# Shaping a nanobody interface against a DUF4258 protein

The target is a DUF4258 domain-containing protein from a Planctomycetaceae bacterium.

Target sequence: MSIPHIGMKADEVLKMAGRSAEDATEDPTWIGRDEHGWIVVWHYADCVVILHRRMGCYRVREVHEVAR

Starting nanobody, numbered sequentially along the chain: QVQLVETGGGLVQPGGSLKLSCAASGSISSFNPMGWYRQAPGKQRELVATMARDSPIDSEDSVKGRFTISRDNAKNTVYLQMNSLKPEDTAVYYCNAERFSRSVDDYWGQGTQVTVSS

Predicted starting complex, target first:
């Protein structure tokens, strides 16, 4: 299963195999705001994707693989 | 297709209060986040307040402590309680809702005018 990359748009991630909203293990978590926008976390069984949301536009900031 | 309709705008004196409502044509339980934006003449649309499914996330510094966002899933409605209104709050207020699926679904209402003047 492909791992999302830093800089990807949210729409690009959601179109990847196994990365739709139905594949998430829990609701998105909104954890704060910095100079680049709101920070939201998407949760998958094999990774956690951290995105910035700015004016409805989402970009992947970090990806953390979950050891399993 | 989801439709969002804002109501509750109007003319109010400085220091007054208004409560805006955003009624959705369907269930709002799937929307995360939802929020309010505003646009004054000659300015870009700006964030006012936004909330996750069950809690506020963020609001514009100039409205903190004065505006409160909330939602009622049973009524499919999002609210913006606006207190201590100032002339600077004069703008068209827009409801926004997002939903994730195989894409980011992004919905906006038509707007409601709020005018704060003596």

None of these binders has been made or assayed; their structures and binding effects are all predictions.

## The binding loops and the target's strands

Adding N32Q/T50I to the binder should make binding tighter. In CDR1, Gln32 grazes target Asp27 and Pro28 much as asparagine does, while in CDR2, Ile50 replaces threonine against target Trp38. These similar contacts do not reveal which edit helps. The mutant becomes the parent, the design on which further edits are built.

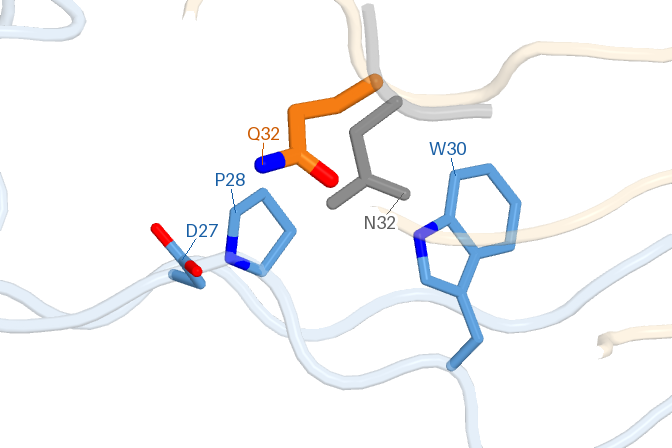
N32Q near target Asp27, Pro28 and Trp30, with the old side chain gray, the new one orange and target residues blue. Only one of the repeated predictions is pictured each time, with dashes for its possible hydrogen bonds; some don't hold up in repeat predictions, and the text doesn't count them.

Bearing P33Y/S103N, the binder is predicted to bind less strongly. Tyr33 keeps proline's contact with target Trp30 and adds Pro28, while Asn103 in CDR3 only brushes the target helix carrying Asp11. The extra contact does not explain the decline, and the parent stays.

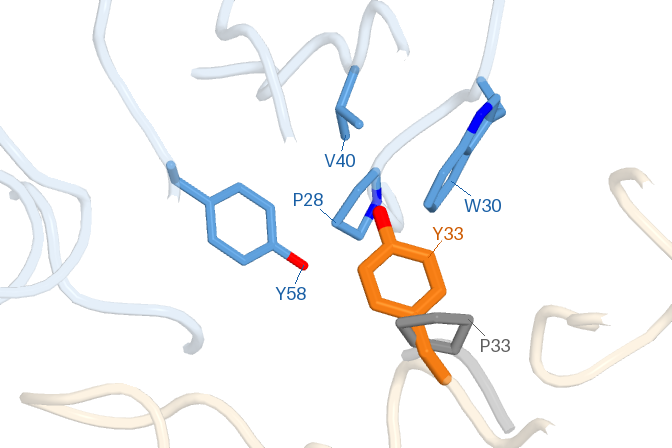
P33Y among target Pro28, Trp30, Val40 and Tyr58.

The E98I mutant is expected to engage the target far less strongly than the parent. Glu98 in CDR3 forms a salt bridge with target Arg53 and a hydrogen bond with target Tyr58. Isoleucine can make neither, which probably explains why no reliable binding pose emerges.

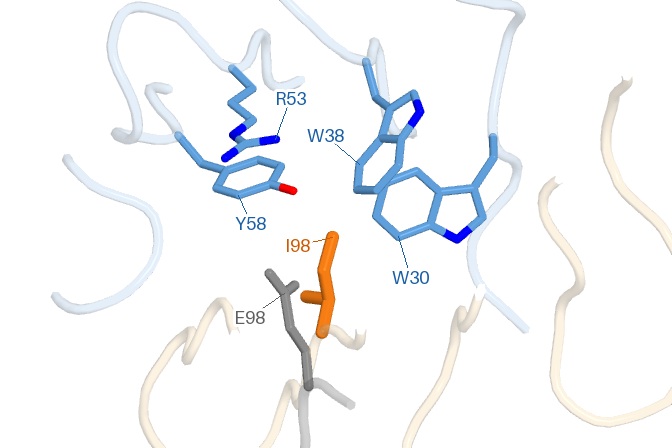
E98I with target Trp30, Trp38, Arg53 and Tyr58.

## Around target Trp30 and Trp38

Predicted affinity after I57F stands above that of the parent. Both side chains at this CDR2 position lie against target Trp30 and Trp38, but a flat aromatic ring plausibly fits the two indoles better than a branched chain does. Phe57 is carried forward.

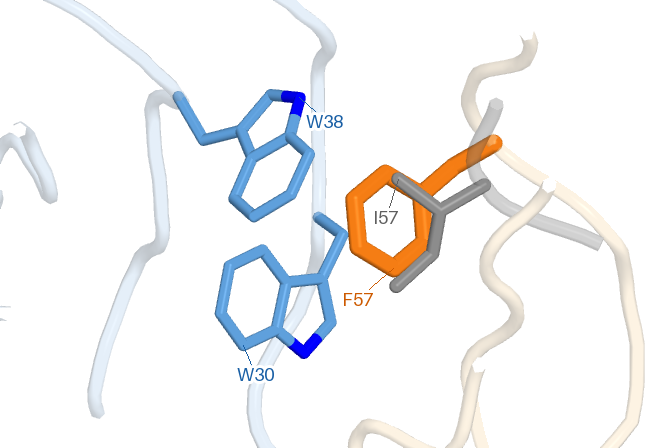
I57F beside target Trp30 and Trp38.

Once F57Y/F100Y is introduced, modelled binding becomes weaker. Tyr57 gains a hydrogen bond to the backbone of target Gly32, but binder Asp58 loses its bond to target Trp38. In CDR3, Tyr100 trades target Trp42 and Tyr58 for Leu14 and Ala21. Either added hydroxyl could be unsettling a good fit.

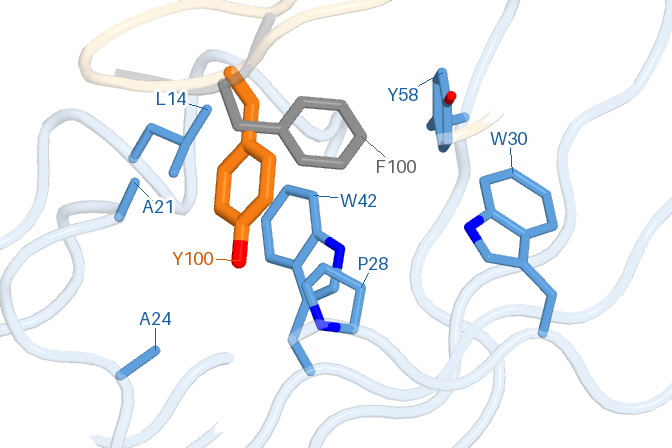
F100Y amid target Leu14, Ala21, Pro28, Trp42 and Tyr58.

Due to A52L, the predicted interaction is severely undermined. Leu52 in CDR2 rests on target Trp30 as alanine does, but contacts elsewhere suffer: binder Arg53 stops packing against target Asp27, Phe100 leaves target Tyr58, and Arg102 loses its hydrogen bond to the target's Lys15 backbone. The added bulk seems to nudge the binder out of place.

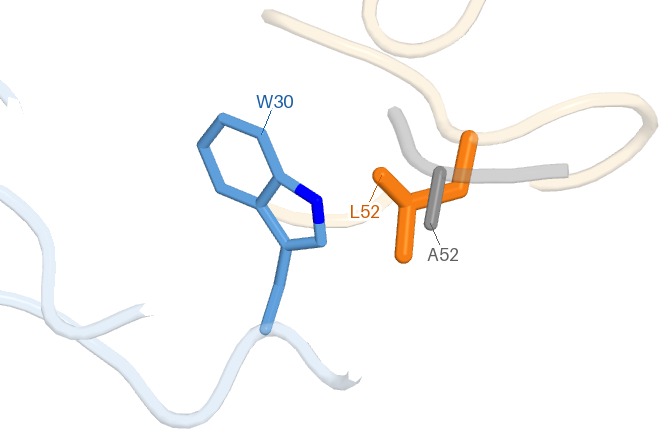
A52L next to target Trp30.

Adding A52L/F57W should make binding much weaker. Trp57 retains both target tryptophans and reaches Gly32, and the binder's framework gains contacts with target Arg53 and Met55. Yet the losses seen with Leu52 alone recur, so the larger ring apparently offers no rescue.

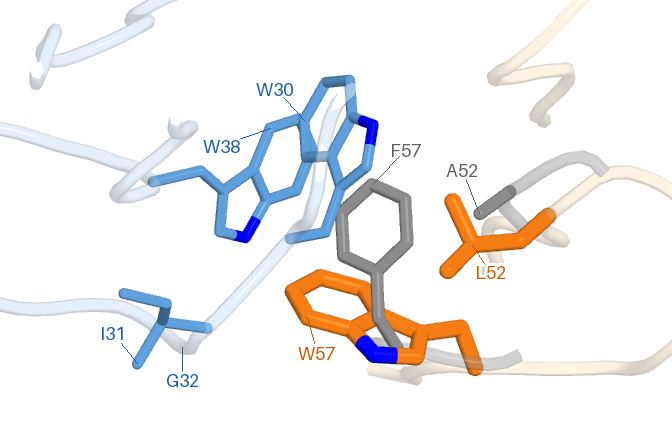
A52L/F57W with target Trp30, Ile31, Gly32 and Trp38.

## CDR1, CDR2 and the helix-facing stretch of CDR3

Carrying P33L/S103Y, the binder is computed to bind far less strongly. In the parent, Pro33 sits against target Trp30 and Ser103 skims target Asp11, Leu14 and Lys15. The mutant cannot be placed with confidence, so the effect of each larger side chain is unclear.

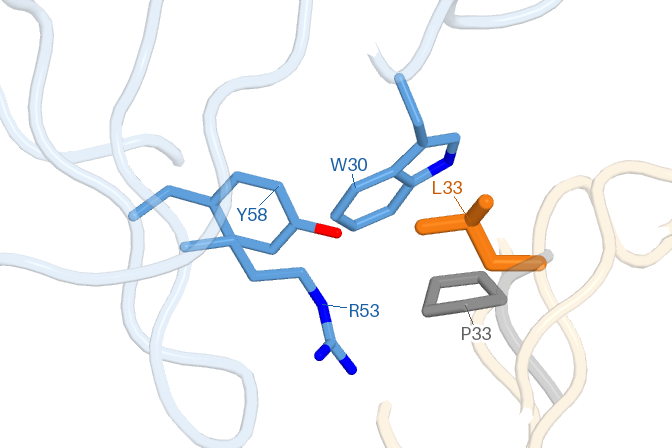
P33L near target Trp30, Arg53 and Tyr58.

The P33A/S103V mutant is predicted to hold the target much more weakly than the parent. These smaller replacements also yield no dependable pose, making bulk alone an unlikely cause. Proline's rigid ring may shape CDR1 for target Trp30, although position 103 changes too.

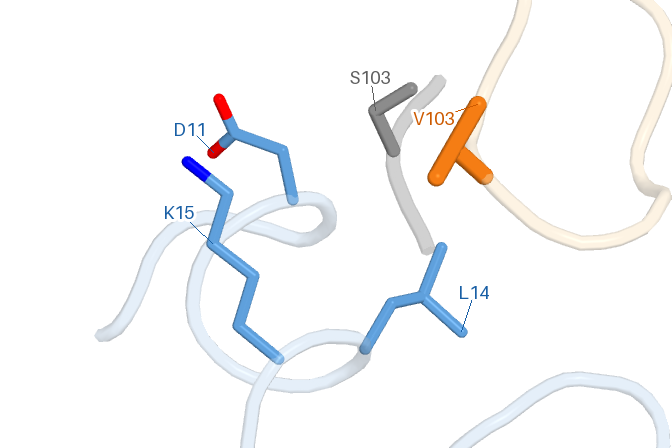
S103V beside target Asp11, Leu14 and Lys15.

Computed affinity after Q32N/I50T/D58N falls far below the parent's, and the binding geometry is uncertain. Two edits undo the earlier favorable pair. The third removes the charge with which binder Asp58 pairs with target Arg33, so several losses may combine.

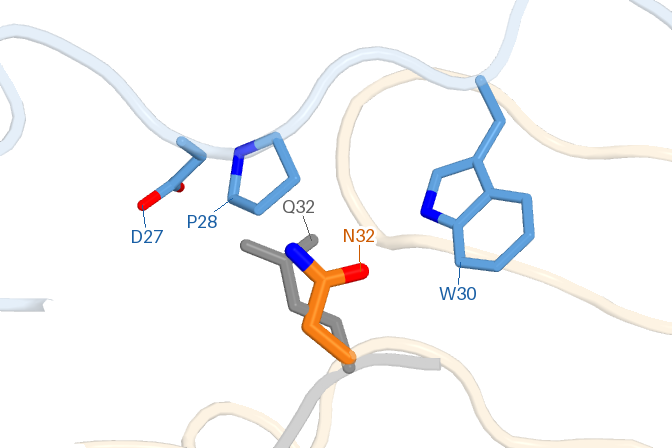
Q32N near target Asp27, Pro28 and Trp30.

With I50T/D58N/S101G introduced, the nanobody is expected to become a much weaker binder. Asn58 loses aspartate's salt bridge to target Arg33 and hydrogen bond to Trp38, although Thr50 now bonds to that tryptophan. Gly101 lacks serine's main-chain hydrogen bond to target Ala21, and binder Phe57 slips off target Trp30. Losing polar anchors in both CDR2 and CDR3 is a likely cause.

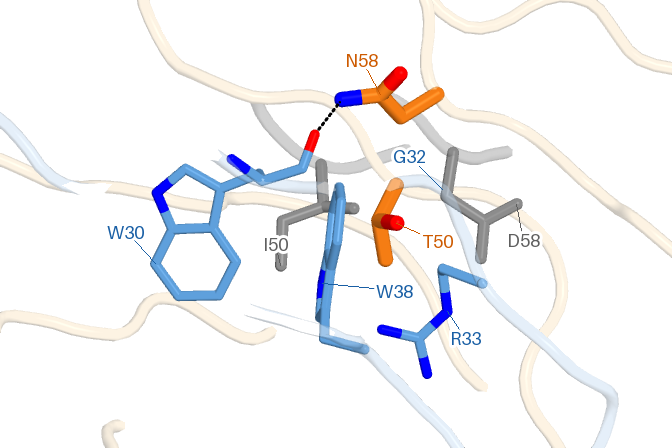
I50T and D58N with target Trp30, Gly32, Arg33 and Trp38.

Through A52M/F57I, the modelled interaction is greatly weakened. Both positions keep their tryptophan contacts, but binder Asp58 loses its bond to target Trp38 and Phe100 leaves target Pro28. The mutant gives up the helpful ring at 57, and methionine may crowd position 52.

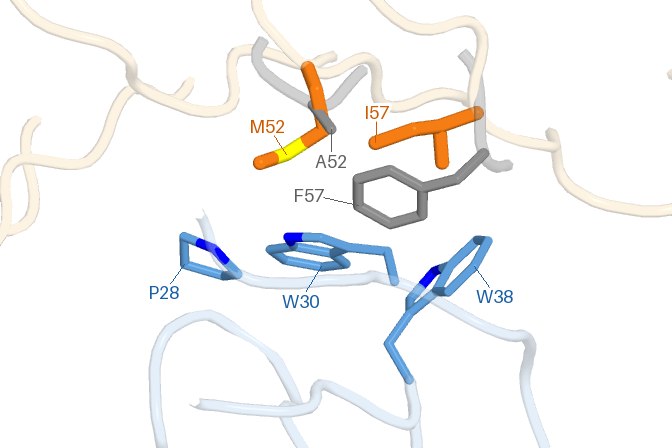
A52M/F57I with target Pro28, Trp30 and Trp38.

Adding F57W/R102I should loosen binding considerably. The parent's Arg102 lies along target Lys15 and Ser20 and donates a hydrogen bond to the Lys15 backbone, which an isoleucine side chain cannot do. Without a trustworthy pose, that loss cannot be separated from the bulk of Trp57.

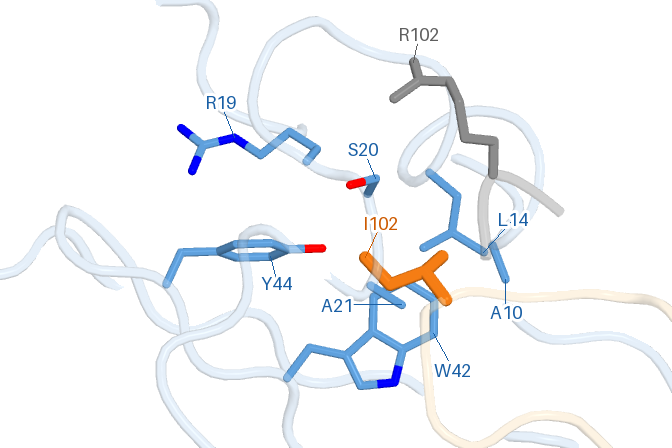
R102I, with the mutant laid onto the parent's pose, near target Leu14, Arg19, Ser20 and Ala21.

Bearing S103N alone, the binder is predicted to bind less strongly. Serine's light touch on the target helix gives way to no stable contact, and the pose shifts, taking binder Leu47 off target Trp38 and Phe100 off target Pro28. A marginal residue can apparently influence how the whole binder sits. This edit may also account for some of the P33Y/S103N result.

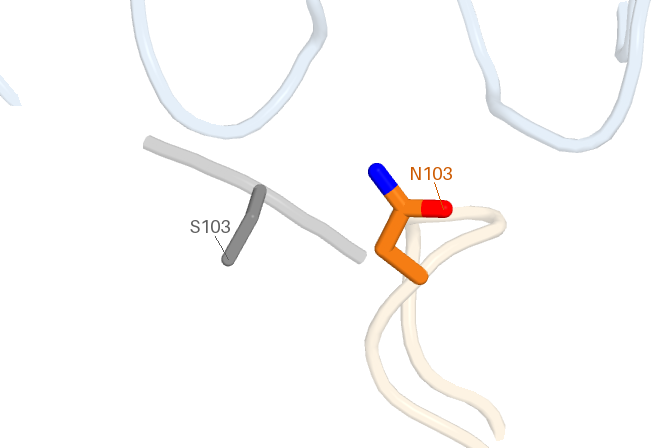
S103N, with the parent laid onto the mutant's pose and no target residue close enough to draw.

## The rim and core of the interface

The I50T/R53S/D105E mutant is expected to engage the target more strongly than the parent. Thr50 still meets target Trp38, Ser53 gives up arginine's salt bridge to target Asp27, and position 105 makes no lasting contact before or after. Binder Arg102 also releases target Lys15. In exchange, binder Pro33, Phe57 and Val104 gain packing against target Trp38, Gly32 and Asp11, respectively. Better overall seating may outweigh the lost bonds, though no single edit can be credited. All three are carried forward.

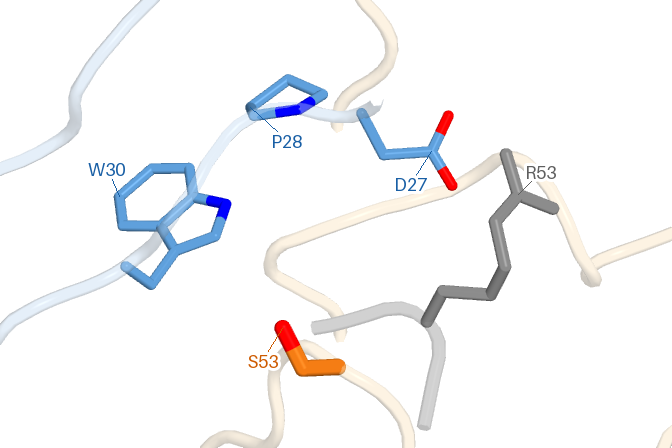
R53S near target Asp27, Pro28 and Trp30.

Predicted affinity after D58Y/S101T/S103K stands below that of the new parent. The binder's Tyr58 lies against target Gly32 and Arg33 but loses aspartate's salt bridge and hydrogen bond. Thr101 drops the main-chain bond to target Ala21, and Lys103 remains peripheral. Packing seems a poor substitute for these polar links.

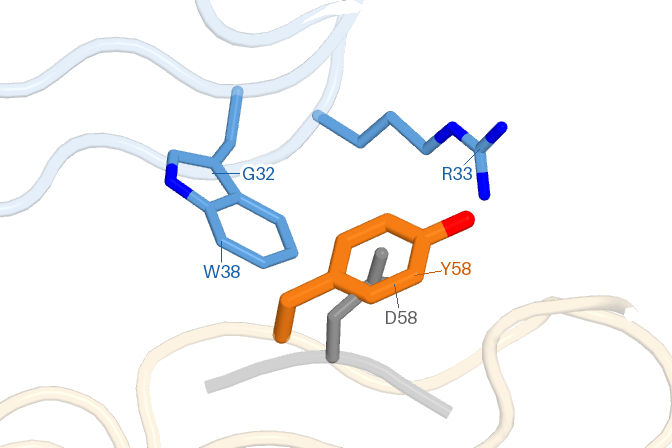
D58Y beside target Gly32, Arg33 and Trp38.

Once A52F is introduced, computed binding becomes weaker. Phe52 reaches target Trp38 as well as Trp30, and binder Phe100 adds target Leu14. These gains do not explain the outcome, though it agrees with the leucine mutant in suggesting that alanine fits this site better.

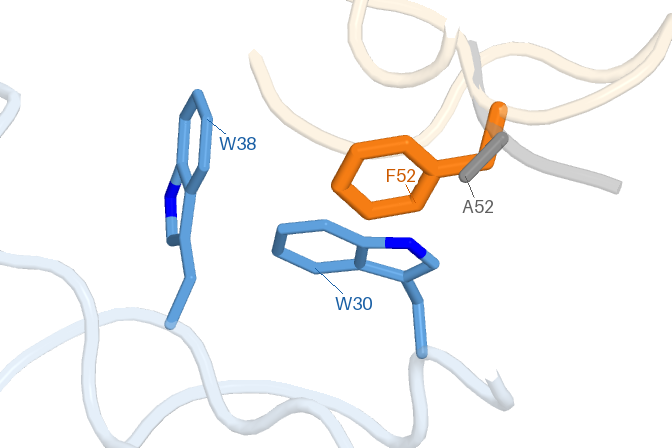
A52F against target Trp30 and Trp38.

Due to F57M/E98Y/S103N, the predicted interaction is sharply undermined, leaving no convincing pose. The mutant removes the ring facing the target's tryptophans and the carboxylate that pairs with target Arg53, and it includes Asn103, already unfavorable alone. Each edit may contribute, and the parent is retained.

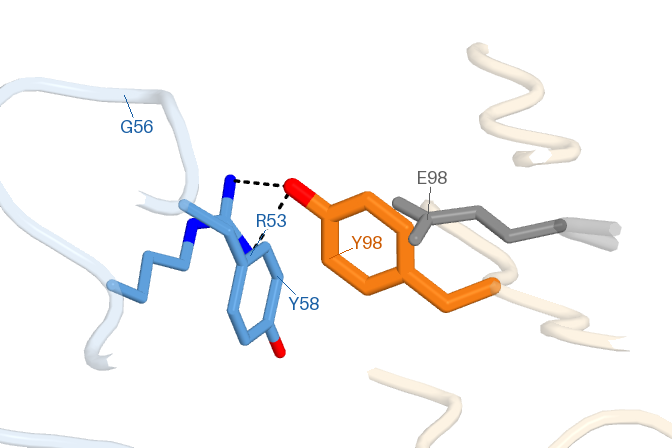
E98Y near target Arg53, Gly56 and Tyr58.

## The interface as a whole

The best design carries N32Q/R53S/I57F/D105E, with position 50 back at its original threonine. It is predicted to bind far better than the starting nanobody, with moderate confidence in the modelled interface.

Final sequence: QVQLVETGGGLVQPGGSLKLSCAASGSISSFQPMGWYRQAPGKQRELVATMASDSPFDSEDSVKGRFTISRDNAKNTVYLQMNSLKPEDTAVYYCNAERFSRSVEDYWGQGTQVTVSS

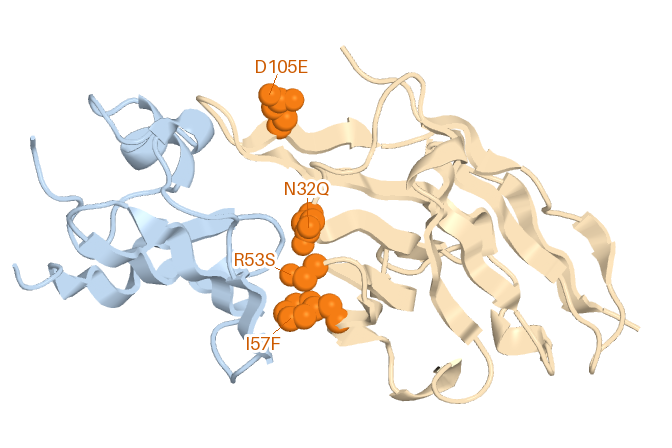
The final complex, with the target pale blue, the binder pale orange and side chains that differ from the start as orange spheres.

The predictions favor a binder that covers target Trp30 and Trp38 with a close-fitting, largely nonpolar surface. Phenylalanine at binder position 57 is the best-supported improvement, working alongside Pro33, Leu47, Thr50 and a small Ala52. A second ring, binder Phe100, contacts target Pro28, Trp30, Trp42 and Tyr58.

Around this core, they favor two acidic binder residues: Asp58 for target Arg33 and Trp38, and Glu98 for target Arg53 and Tyr58. The case for Glu98 rests on an isolated edit, whereas Asp58 changes only in combinations. CDR3 adds backbone hydrogen bonds from Ser101 to target Ala21 and from Val104 to target Asp11, with serine preferred at 103. The salt bridge to target Asp27 appears dispensable.

The predictions argue against enlarging binder Ala52, removing either acid or replacing Ser103 with asparagine. Less directly, they disfavor changing Pro33, Phe100 or Ser101, or going beyond phenylalanine at 57. On this surface, extra contacts alone are a poor guide to predicted affinity.